Researcher: One target residue stands out at this site: a glutamate that three basic side chains of the nanobody reach for at once. The target is the HIT domain-containing protein from Mycolicibacterium madagascariense, and the binder is a nanobody of 113 residues. Here are both chains, numbered sequentially from their first residue, not by an antibody scheme.

Target sequence: MVVKTDLVAAFFPKEPATLGHTLVVPLKHIPDIWSVDDEYAAALMAVTREVAGAVRSAFEPEGLNIIQSNGEAATQTVDHLHVHVVPRWSGDDIGPIWPSGSSIDDASLDSALARLRATMAGAR

Starting nanobody: DVQLQASGGGSVQAGGSLRLSCVASQNLDDLNILGWYRQVPGSQRERVALIIDGWKRYAGSVEGRFTISRDNAKNSIYLQMNNLKPEDSAVYYCRAKSESIYWGQGTQVTVSS

Predicted complex (target, then binder):
Amino acid sequence: MVVKTDLVAAFFPKEPATLGHTLVVPLKHIPDIWSVDDEYAAALMAVTREVAGAVRSAFEPEGLNIIQSNGEAATQTVDHLHVHVVPRWSGDDIGPIWPSGSSIDDASLDSALARLRATMAGAR
Amino acid sequence: DVQLQASGGGSVQAGGSLRLSCVASQNLDDLNILGWYRQVPGSQRERVALIIDGWKRYAGSVEGRFTISRDNAKNSIYLQMNNLKPEDSAVYYCRAKSESIYWGQGTQVTVSS
Repeated sequence: MVVKTDLVAAFFPKEPATLGHTLVVPLKHIPDIWSVDDEYAAALMAVTREVAGAVRSAFEPEGLNIIQSNGEAATQTVDHLHVHVVPRWSGDDIGPIWPSGSSIDDASLDSALARLRATMAGAR
Repeated sequence: DVQLQASGGGSVQAGGSLRLSCVASQNLDDLNILGWYRQVPGSQRERVALIIDGWKRYAGSVEGRFTISRDNAKNSIYLQMNNLKPEDSAVYYCRAKSESIYWGQGTQVTVSS
């Protein structure tokens, strides 16, 4: 157990991806980002930030990812929200996480922006 | 307070080898992160190699050519530098971190083409 608050726990995974890889999870069942309430969202992010700072000091990685996956296409395998704090080094076993380029044209991006803005306005 | 004494620098031709040594004034088990850095005049110090217990990492530019190691009995860390290139020329510094950061005085490595 790295840290435990009233709402959140942080601990090492059984099979870490890199040295210092840490999980931050809610202490009640919350399956994904669409199910999290404001209280738990704030608590999760506060503990994640604290853990990220500690990992940076303890291991001095070259970089760090914070990864939270929702759905099988994003590689979620457990039906409980996990925030991964993942220290990174050049040549580590994770490798690149982004594509080398984009196939989405400007017209599609403009249309996507307008659609998202409309959705955000309706949801508020 | 930890004192670090670096040695082993010198001049070699490209393709040559050198071994840097760094002796600590106290037990290496009390030091969490050990490493080697290098600096070319006018540039920032860059990390070359890192060792945390037995776990090691290298800058991409030296991977496969340099090896960091430690010898607890001698309170020493080492950098074995093989297949040296002119761009490896720099002042090399050993570094130790526990609750504080400690630096050695540096040792000059010069690789001629």

The glutamate is target E60. What surrounds it?

Modeller: Target E60 sits in a loop just after a helical stretch, S57, A58 and F59. Nearby loops add target L19, W89 and S90, so the site pairs one strong negative charge with greasy and aromatic surface. In the starting model, binder R47, from the framework, and binder R95 and K97, from CDR3, all form salt bridges with target E60. R47 also hydrogen-bonds to the backbone of E60, and K97 to the backbone of target S57. Binder I33 in CDR1 and I52, W55 and R57 in CDR2 supply the packing.

All of this is computational, structures and outcomes alike: each label rests on how a structure prediction model scores the interface, and no assay stands behind it. The template is the best design so far, and each mutant is compared with it.

Researcher: Start with I33T. Binder I33 lies against target F59 and E60. What happens when threonine takes its place?

Modeller: The replacement is computed to be unfavorable, so the template keeps I33. The model doesn't settle on a reliable placement for T33, so there are no new contacts to read. A likely reason is polarity: threonine is about as compact as isoleucine but less greasy, which suits the face of target F59 less well.

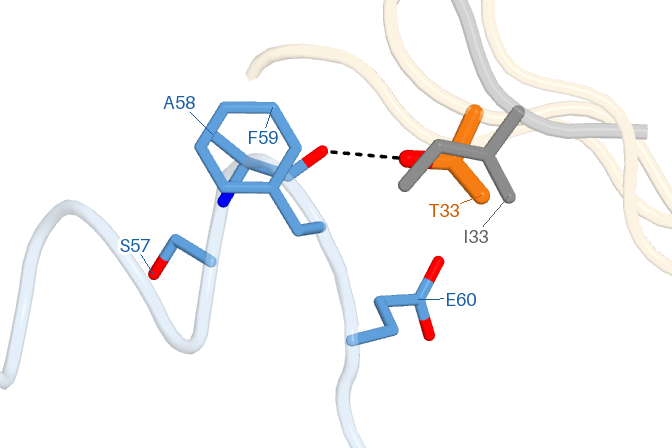
Binder I33T beside target S57, A58, F59 and E60, with the old side chain in gray, the new one in orange and the target's residues in blue. Dashes in these pictures mark polar contacts in a single prediction; the text goes by what most predictions agree on, which may be fewer bonds.

Researcher: Next, R57H in CDR2. Binder R57 packs against target W89 and makes no other steady contact. Does histidine do the same job?

Modeller: This mutant is computed to be favorable, and H57 enters the template. H57 still packs on target W89 and now also hydrogen-bonds to the backbone of target S90. That extra polar contact, made without giving up the tryptophan, probably accounts for the gain.

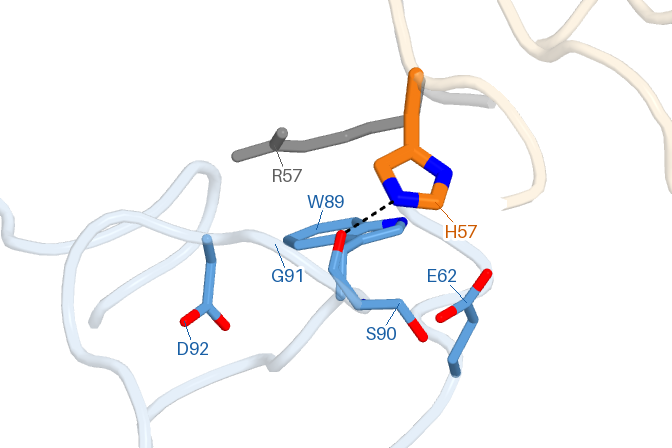
Binder R57H near target W89 and S90, with E62, G91 and D92 also drawn.

Researcher: L50M is also in CDR2. Binder L50 makes only slight contact with target F59, E60 and W89. What does methionine do there?

Modeller: L50M is computed to be strongly favorable, and the template now carries M50 along with H57. M50 packs properly on target W89. Methionine's side chain is longer and more flexible than leucine's, which may let it reach the tryptophan's broad surface.

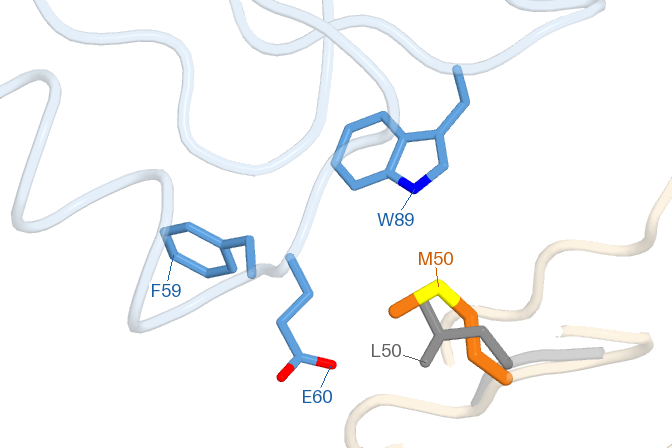
Binder L50M facing target F59, E60 and W89.

Researcher: Now three replacements together: I52F, R95Y and K97R. Binder I52 packs on target L19 and F59, R95 has its salt bridge with target E60, and K97 has both a salt bridge with E60 and the hydrogen bond to the backbone of S57. How does the mutant fare?

Modeller: Strongly unfavorable, by this computation, and the template is unchanged. None of the three new side chains gets a trustworthy position. R95Y removes a positive charge opposite target E60, which may contribute, whereas K97R keeps its charge. The mutant can't say how much each replacement matters.

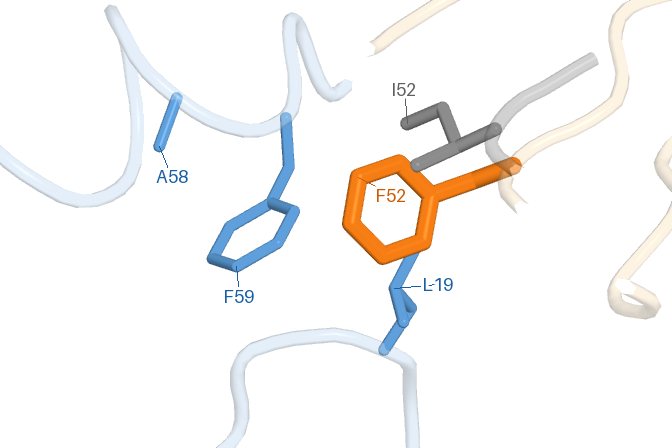
Binder I52F beside target L19, A58 and F59.

Researcher: W55F swaps one aromatic residue for another. Binder W55 packs on target L19 and W89. Is the smaller ring enough?

Modeller: The replacement is computed to be neutral, about level with the template, which keeps W55. F55 packs on the same two target residues, L19 and W89. It seems that an aromatic ring matters here more than the full size of tryptophan.

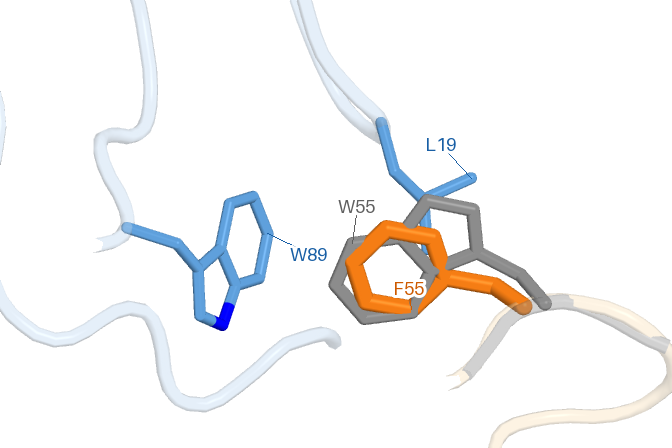
Binder W55F between target L19 and W89.

Researcher: Another triple: I33P, I52L and W55Q. In the template, binder I33 packs on target F59 and E60, I52 on L19 and F59, and W55 on L19 and W89. What becomes of that greasy patch?

Modeller: The mutant is computed to be strongly unfavorable and is set aside. All three new residues lack a dependable pose. W55Q exchanges an aromatic ring for a polar chain, a plausible part of the loss, but the three effects can't be separated.

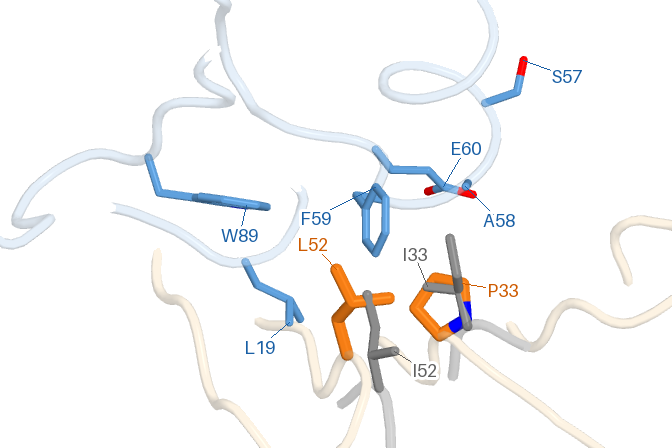
Binder I52L and I33P near target L19, S57, A58, F59, E60 and W89.

Researcher: Back to I33 alone, with I33F. The isoleucine touches target F59 and E60. Could a phenylalanine stack better against that target phenylalanine?

Modeller: I33F is computed to be strongly unfavorable, so I33 stays. Yet F33 still packs on both target F59 and E60, and the listed contacts don't explain the drop. The larger, flat ring may simply fit this spot less well than a compact branched chain, but that is a guess.

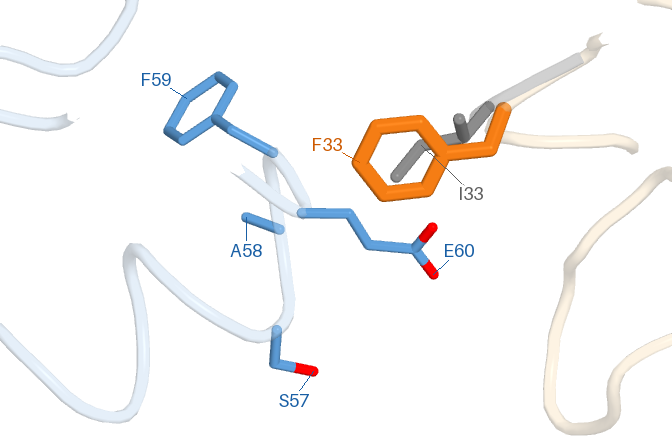
Binder I33F beside target S57, A58, F59 and E60.

Researcher: Then G54T, W55F and Y58H, all in CDR2. Binder W55 packs on target L19 and W89, while G54 and Y58 have no steady contact with the target. What does the combination do?

Modeller: Together, the three are computed to be favorable, and the template takes on T54, F55 and H58. F55 keeps the packing on target L19 and W89, while T54 and H58 still make no steady contact. The visible change is at their neighbor: binder H57 gains a hydrogen bond to target S90 itself, beyond the one to its backbone. Since W55F alone came out neutral, the gain may depend on T54, H58 or the combination, perhaps through a slight shift in the loop. No mutant separates them.

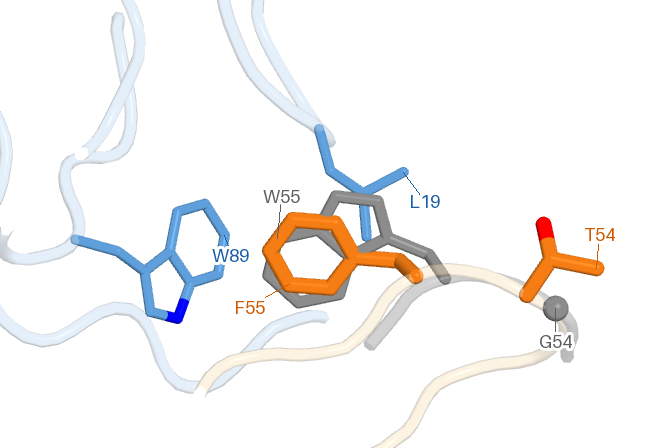
Binder W55F and G54T near target L19 and W89.

Researcher: On this updated template, I33W puts the largest aromatic side chain where binder I33 packs on target F59 and E60. Does it find a place?

Modeller: The mutant is computed to be unfavorable, and I33 remains. W33 packs on target E60 but no longer on F59. Tryptophan is much bulkier than isoleucine, and size is the likely problem.

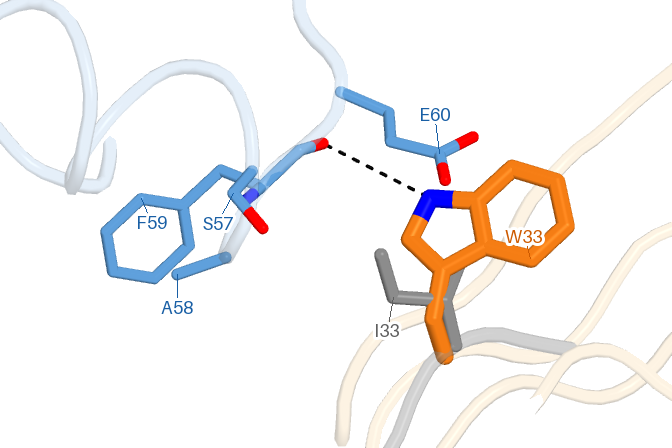
Binder I33W beside target S57, A58, F59 and E60.

Researcher: R95V tests the charge in CDR3. Binder R95 holds a salt bridge with target E60, though R47 and K97 do too. Can the other two cover for it?

Modeller: Apparently not: R95V is computed to be strongly unfavorable, and the template keeps R95. V95 has no steady contact with the target. Binder K97 now packs against target E60 but loses its hydrogen bond to the backbone of S57. The simplest reading is that an uncharged valine leaves target E60 less well answered.

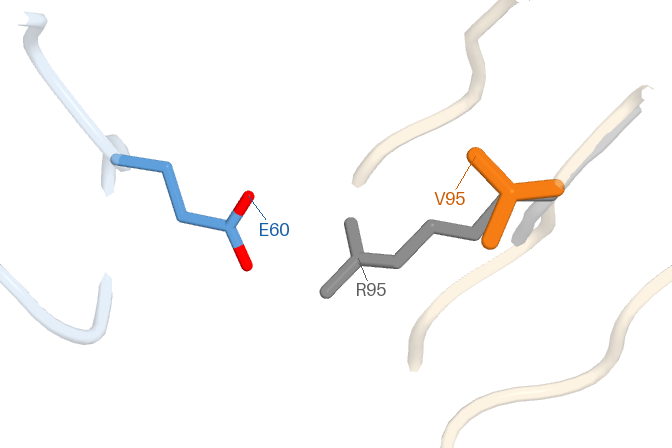
Binder R95V opposite target E60.

Researcher: F55L, R95S and K97Y come as a set. Binder F55 packs on target L19 and W89, R95 pairs with target E60, and K97 pairs with E60 and hydrogen-bonds to the backbone of S57. What is left of these contacts?

Modeller: Nothing that can be read with confidence. The mutant is computed to be strongly unfavorable, and the template stands. Two positive charges facing target E60 disappear at once, which probably hurts, but the share due to F55L is unknown.

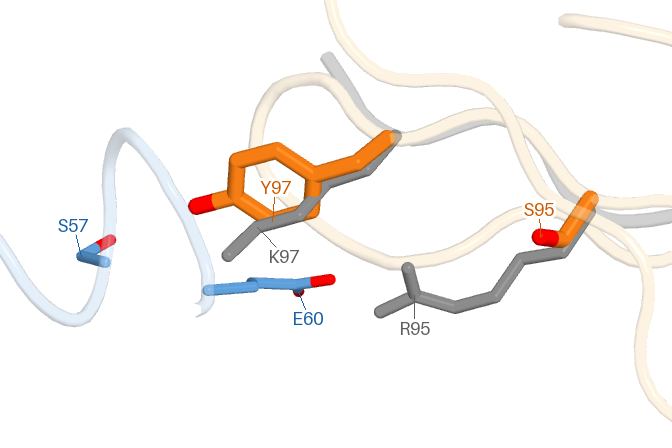
Binder K97Y and R95S, laid onto the earlier design's pose, near target S57 and E60.

Researcher: What about I33P, F55Y and K97T? Binder I33 packs on target F59 and E60, F55 on L19 and W89, and K97 has its salt bridge with E60 and its hydrogen bond to the backbone of S57.

Modeller: This mutant too is computed to be strongly unfavorable, and nothing is carried forward. The model places none of the three new side chains reliably. K97T gives up a charge that faced target E60, one possible cause. F55Y keeps an aromatic ring, but its own effect is hidden by the other two replacements.

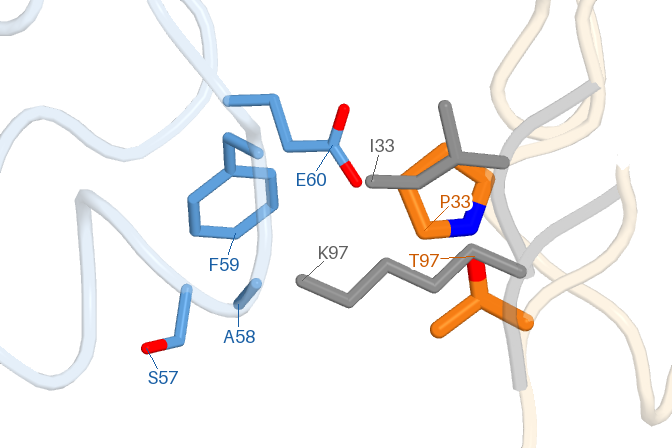
Binder I33P and K97T near target S57, A58, F59 and E60.

Researcher: I52L, F55T and R95K include two milder swaps. Binder I52 packs on target L19 and F59, F55 on L19 and W89, and R95 forms its salt bridge with E60. Lysine keeps the charge, so does the interface hold?

Modeller: It doesn't hold in the model: the set is computed to be strongly unfavorable, and the template is kept. No new side chain has a firm position. F55T takes an aromatic ring away from target L19 and W89, which may be part of the trouble. Whether R95K or I52L would be tolerated alone remains open.

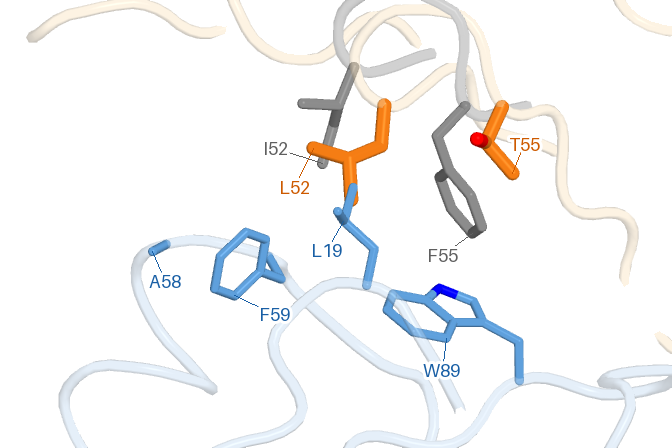
Binder I52L and F55T near target L19, A58, F59 and W89.

Researcher: I52G isolates that position. Binder I52 packs on target L19 and F59, and glycine has no side chain to offer. How much does that matter?

Modeller: A great deal, by this prediction: I52G is computed to be strongly unfavorable, and I52 stays. G52 has no confident placement against the target. Losing the whole greasy side chain between target L19 and F59 is the likely reason.

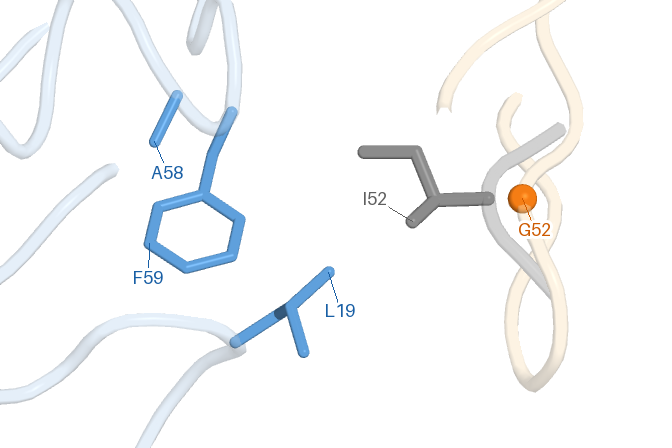
Binder I52G, laid onto the earlier design's pose, near target L19, A58 and F59.

Researcher: R95M gives binder position 95 a long side chain without the charge. The arginine's contact is the salt bridge with target E60. Can length alone serve?

Modeller: R95M is computed to be strongly unfavorable, so R95 is retained. M95 makes no steady contact with the target, although binder K97 gains packing on target E60. As with valine, the missing positive charge is the probable cause, and here the side chain is long enough to suggest that reach isn't the whole story.

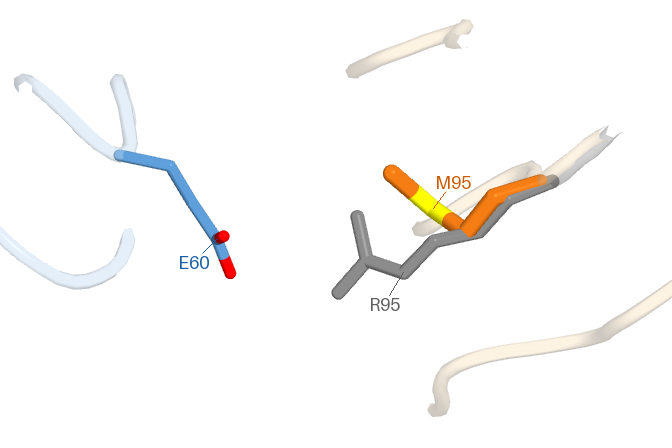
Binder R95M opposite target E60.

Researcher: M50A trims back the methionine that packs on target W89. What does the small side chain leave behind?

Modeller: The mutant is computed to be unfavorable, and the template keeps M50. A50 has no steady contact with the target, and binder R47 loses its salt bridge with target E60 as well. Alanine is probably too short to cover target W89; why R47 is affected isn't clear from the contacts.

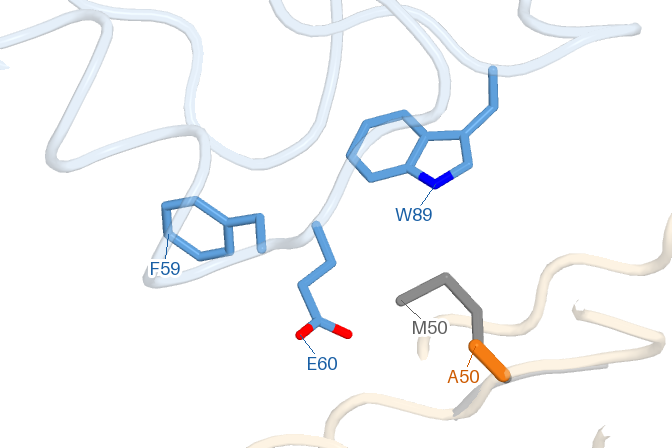
Binder M50A near target F59, E60 and W89.

Researcher: H57N keeps a polar side chain in CDR2. Binder H57 packs on target W89 and hydrogen-bonds both to the backbone of S90 and to S90 itself. Does asparagine match it?

Modeller: Not fully. H57N is computed to be unfavorable, and H57 stays. N57 keeps the packing on target W89 and the hydrogen bond to the backbone of S90, but the other bond to S90 is gone. That single lost contact is the likely reason.

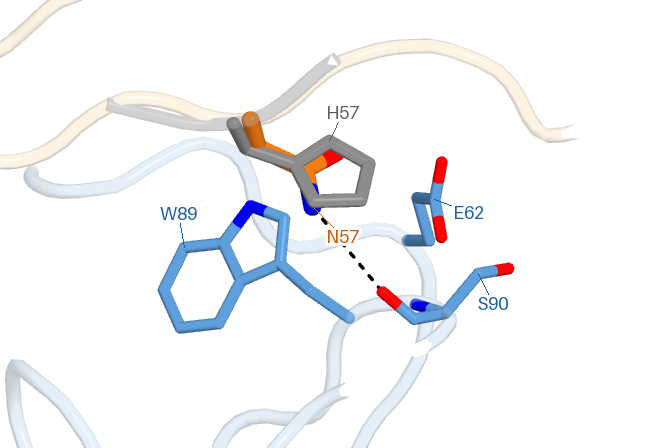
Binder H57N near target E62, W89 and S90.

Researcher: M50L, H57R and E99D are combined next. Binder M50 packs on target W89, H57 packs on W89 and has its two hydrogen bonds to S90, and E99 has no steady target contact. What is the result?

Modeller: It is computed to be strongly unfavorable, and the template doesn't change. L50 makes only slight contact with target F59 and E60, R57 still packs on W89 but has neither bond to S90, and D99 remains without steady contact. The first two replacements restore the starting residues, so the loss fits the earlier gains from L50M and R57H. E99D can't be judged separately.

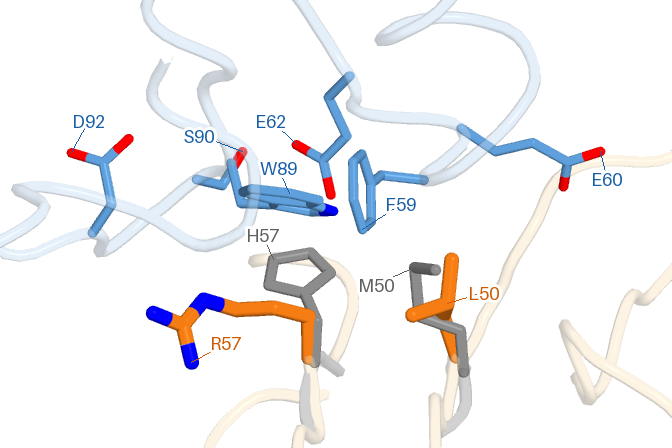
Binder H57R and M50L near target F59, E60, E62, W89, S90 and D92.

Researcher: I33F deserves a second look, because CDR2 has changed since it was tried. Binder I33 still packs on target F59 and E60. Does the new setting help phenylalanine?

Modeller: I33F is again computed to be unfavorable, though less severely than before, and I33 stays in the template. This time F33 packs only on target E60 and loses F59. The ring's size and flat shape again look like a poorer match than isoleucine.

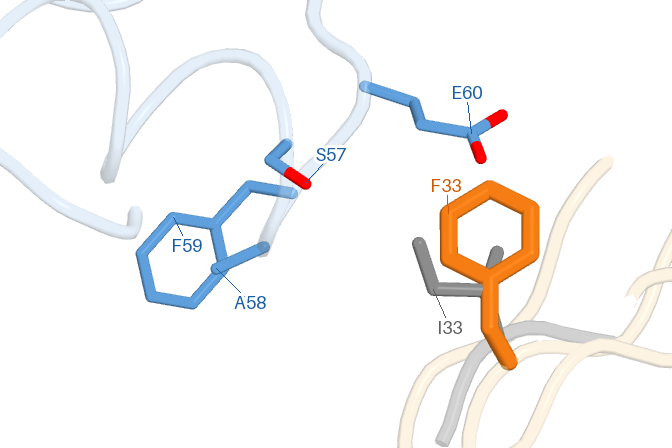
Binder I33F, on the updated template, beside target S57, A58, F59 and E60.

Researcher: Which design is the best overall, and how does it differ from the start?

Modeller: It is the template that includes L50M, G54T, W55F, R57H and Y58H. Against the starting design it is computed to be strongly favorable, with a confidently predicted interface. Whether it binds in reality is unknown.

Final nanobody: DVQLQASGGGSVQAGGSLRLSCVASQNLDDLNILGWYRQVPGSQRERVAMIIDTFKHHAGSVEGRFTISRDNAKNSIYLQMNNLKPEDSAVYYCRAKSESIYWGQGTQVTVSS

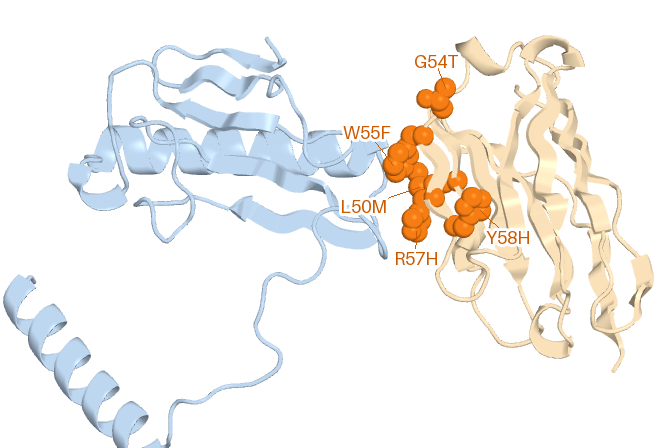
The whole final complex, with the target in pale blue, the binder in pale orange and the side chains that differ from the start as orange spheres.

Researcher: What, then, does this target want from a binder?

Modeller: The predictions favor positive charge facing target E60. At binder position 95, losing it was strongly unfavorable with both valine and methionine, even with R47 and K97 still present. K97 was changed only in company, so keeping it is prudent but not proven, and R47 was never replaced.

They also favor close greasy packing beside the charge. Binder position 33 does best with isoleucine: threonine, phenylalanine and tryptophan all lost ground singly, and proline appeared only in failing combinations. Position 52 needs a side chain, since glycine alone was strongly unfavorable; isoleucine is the safe choice, with leucine and phenylalanine untested on their own.

Around target W89, position 50 favors methionine over leucine or alanine. Position 55 accepts tryptophan or phenylalanine about equally, while its other replacements came only in mixed sets. Position 57 favors histidine, which packs on target W89 and hydrogen-bonds to S90; arginine and asparagine each do only part of that.

T54 and H58 belong to a favorable set but touch nothing steadily, so their individual value is unsettled. What to avoid is clearer: removing the charge at position 95, emptying position 52, or putting a bulky ring at position 33. And a preserved contact is no guarantee, as the first I33F mutant shows.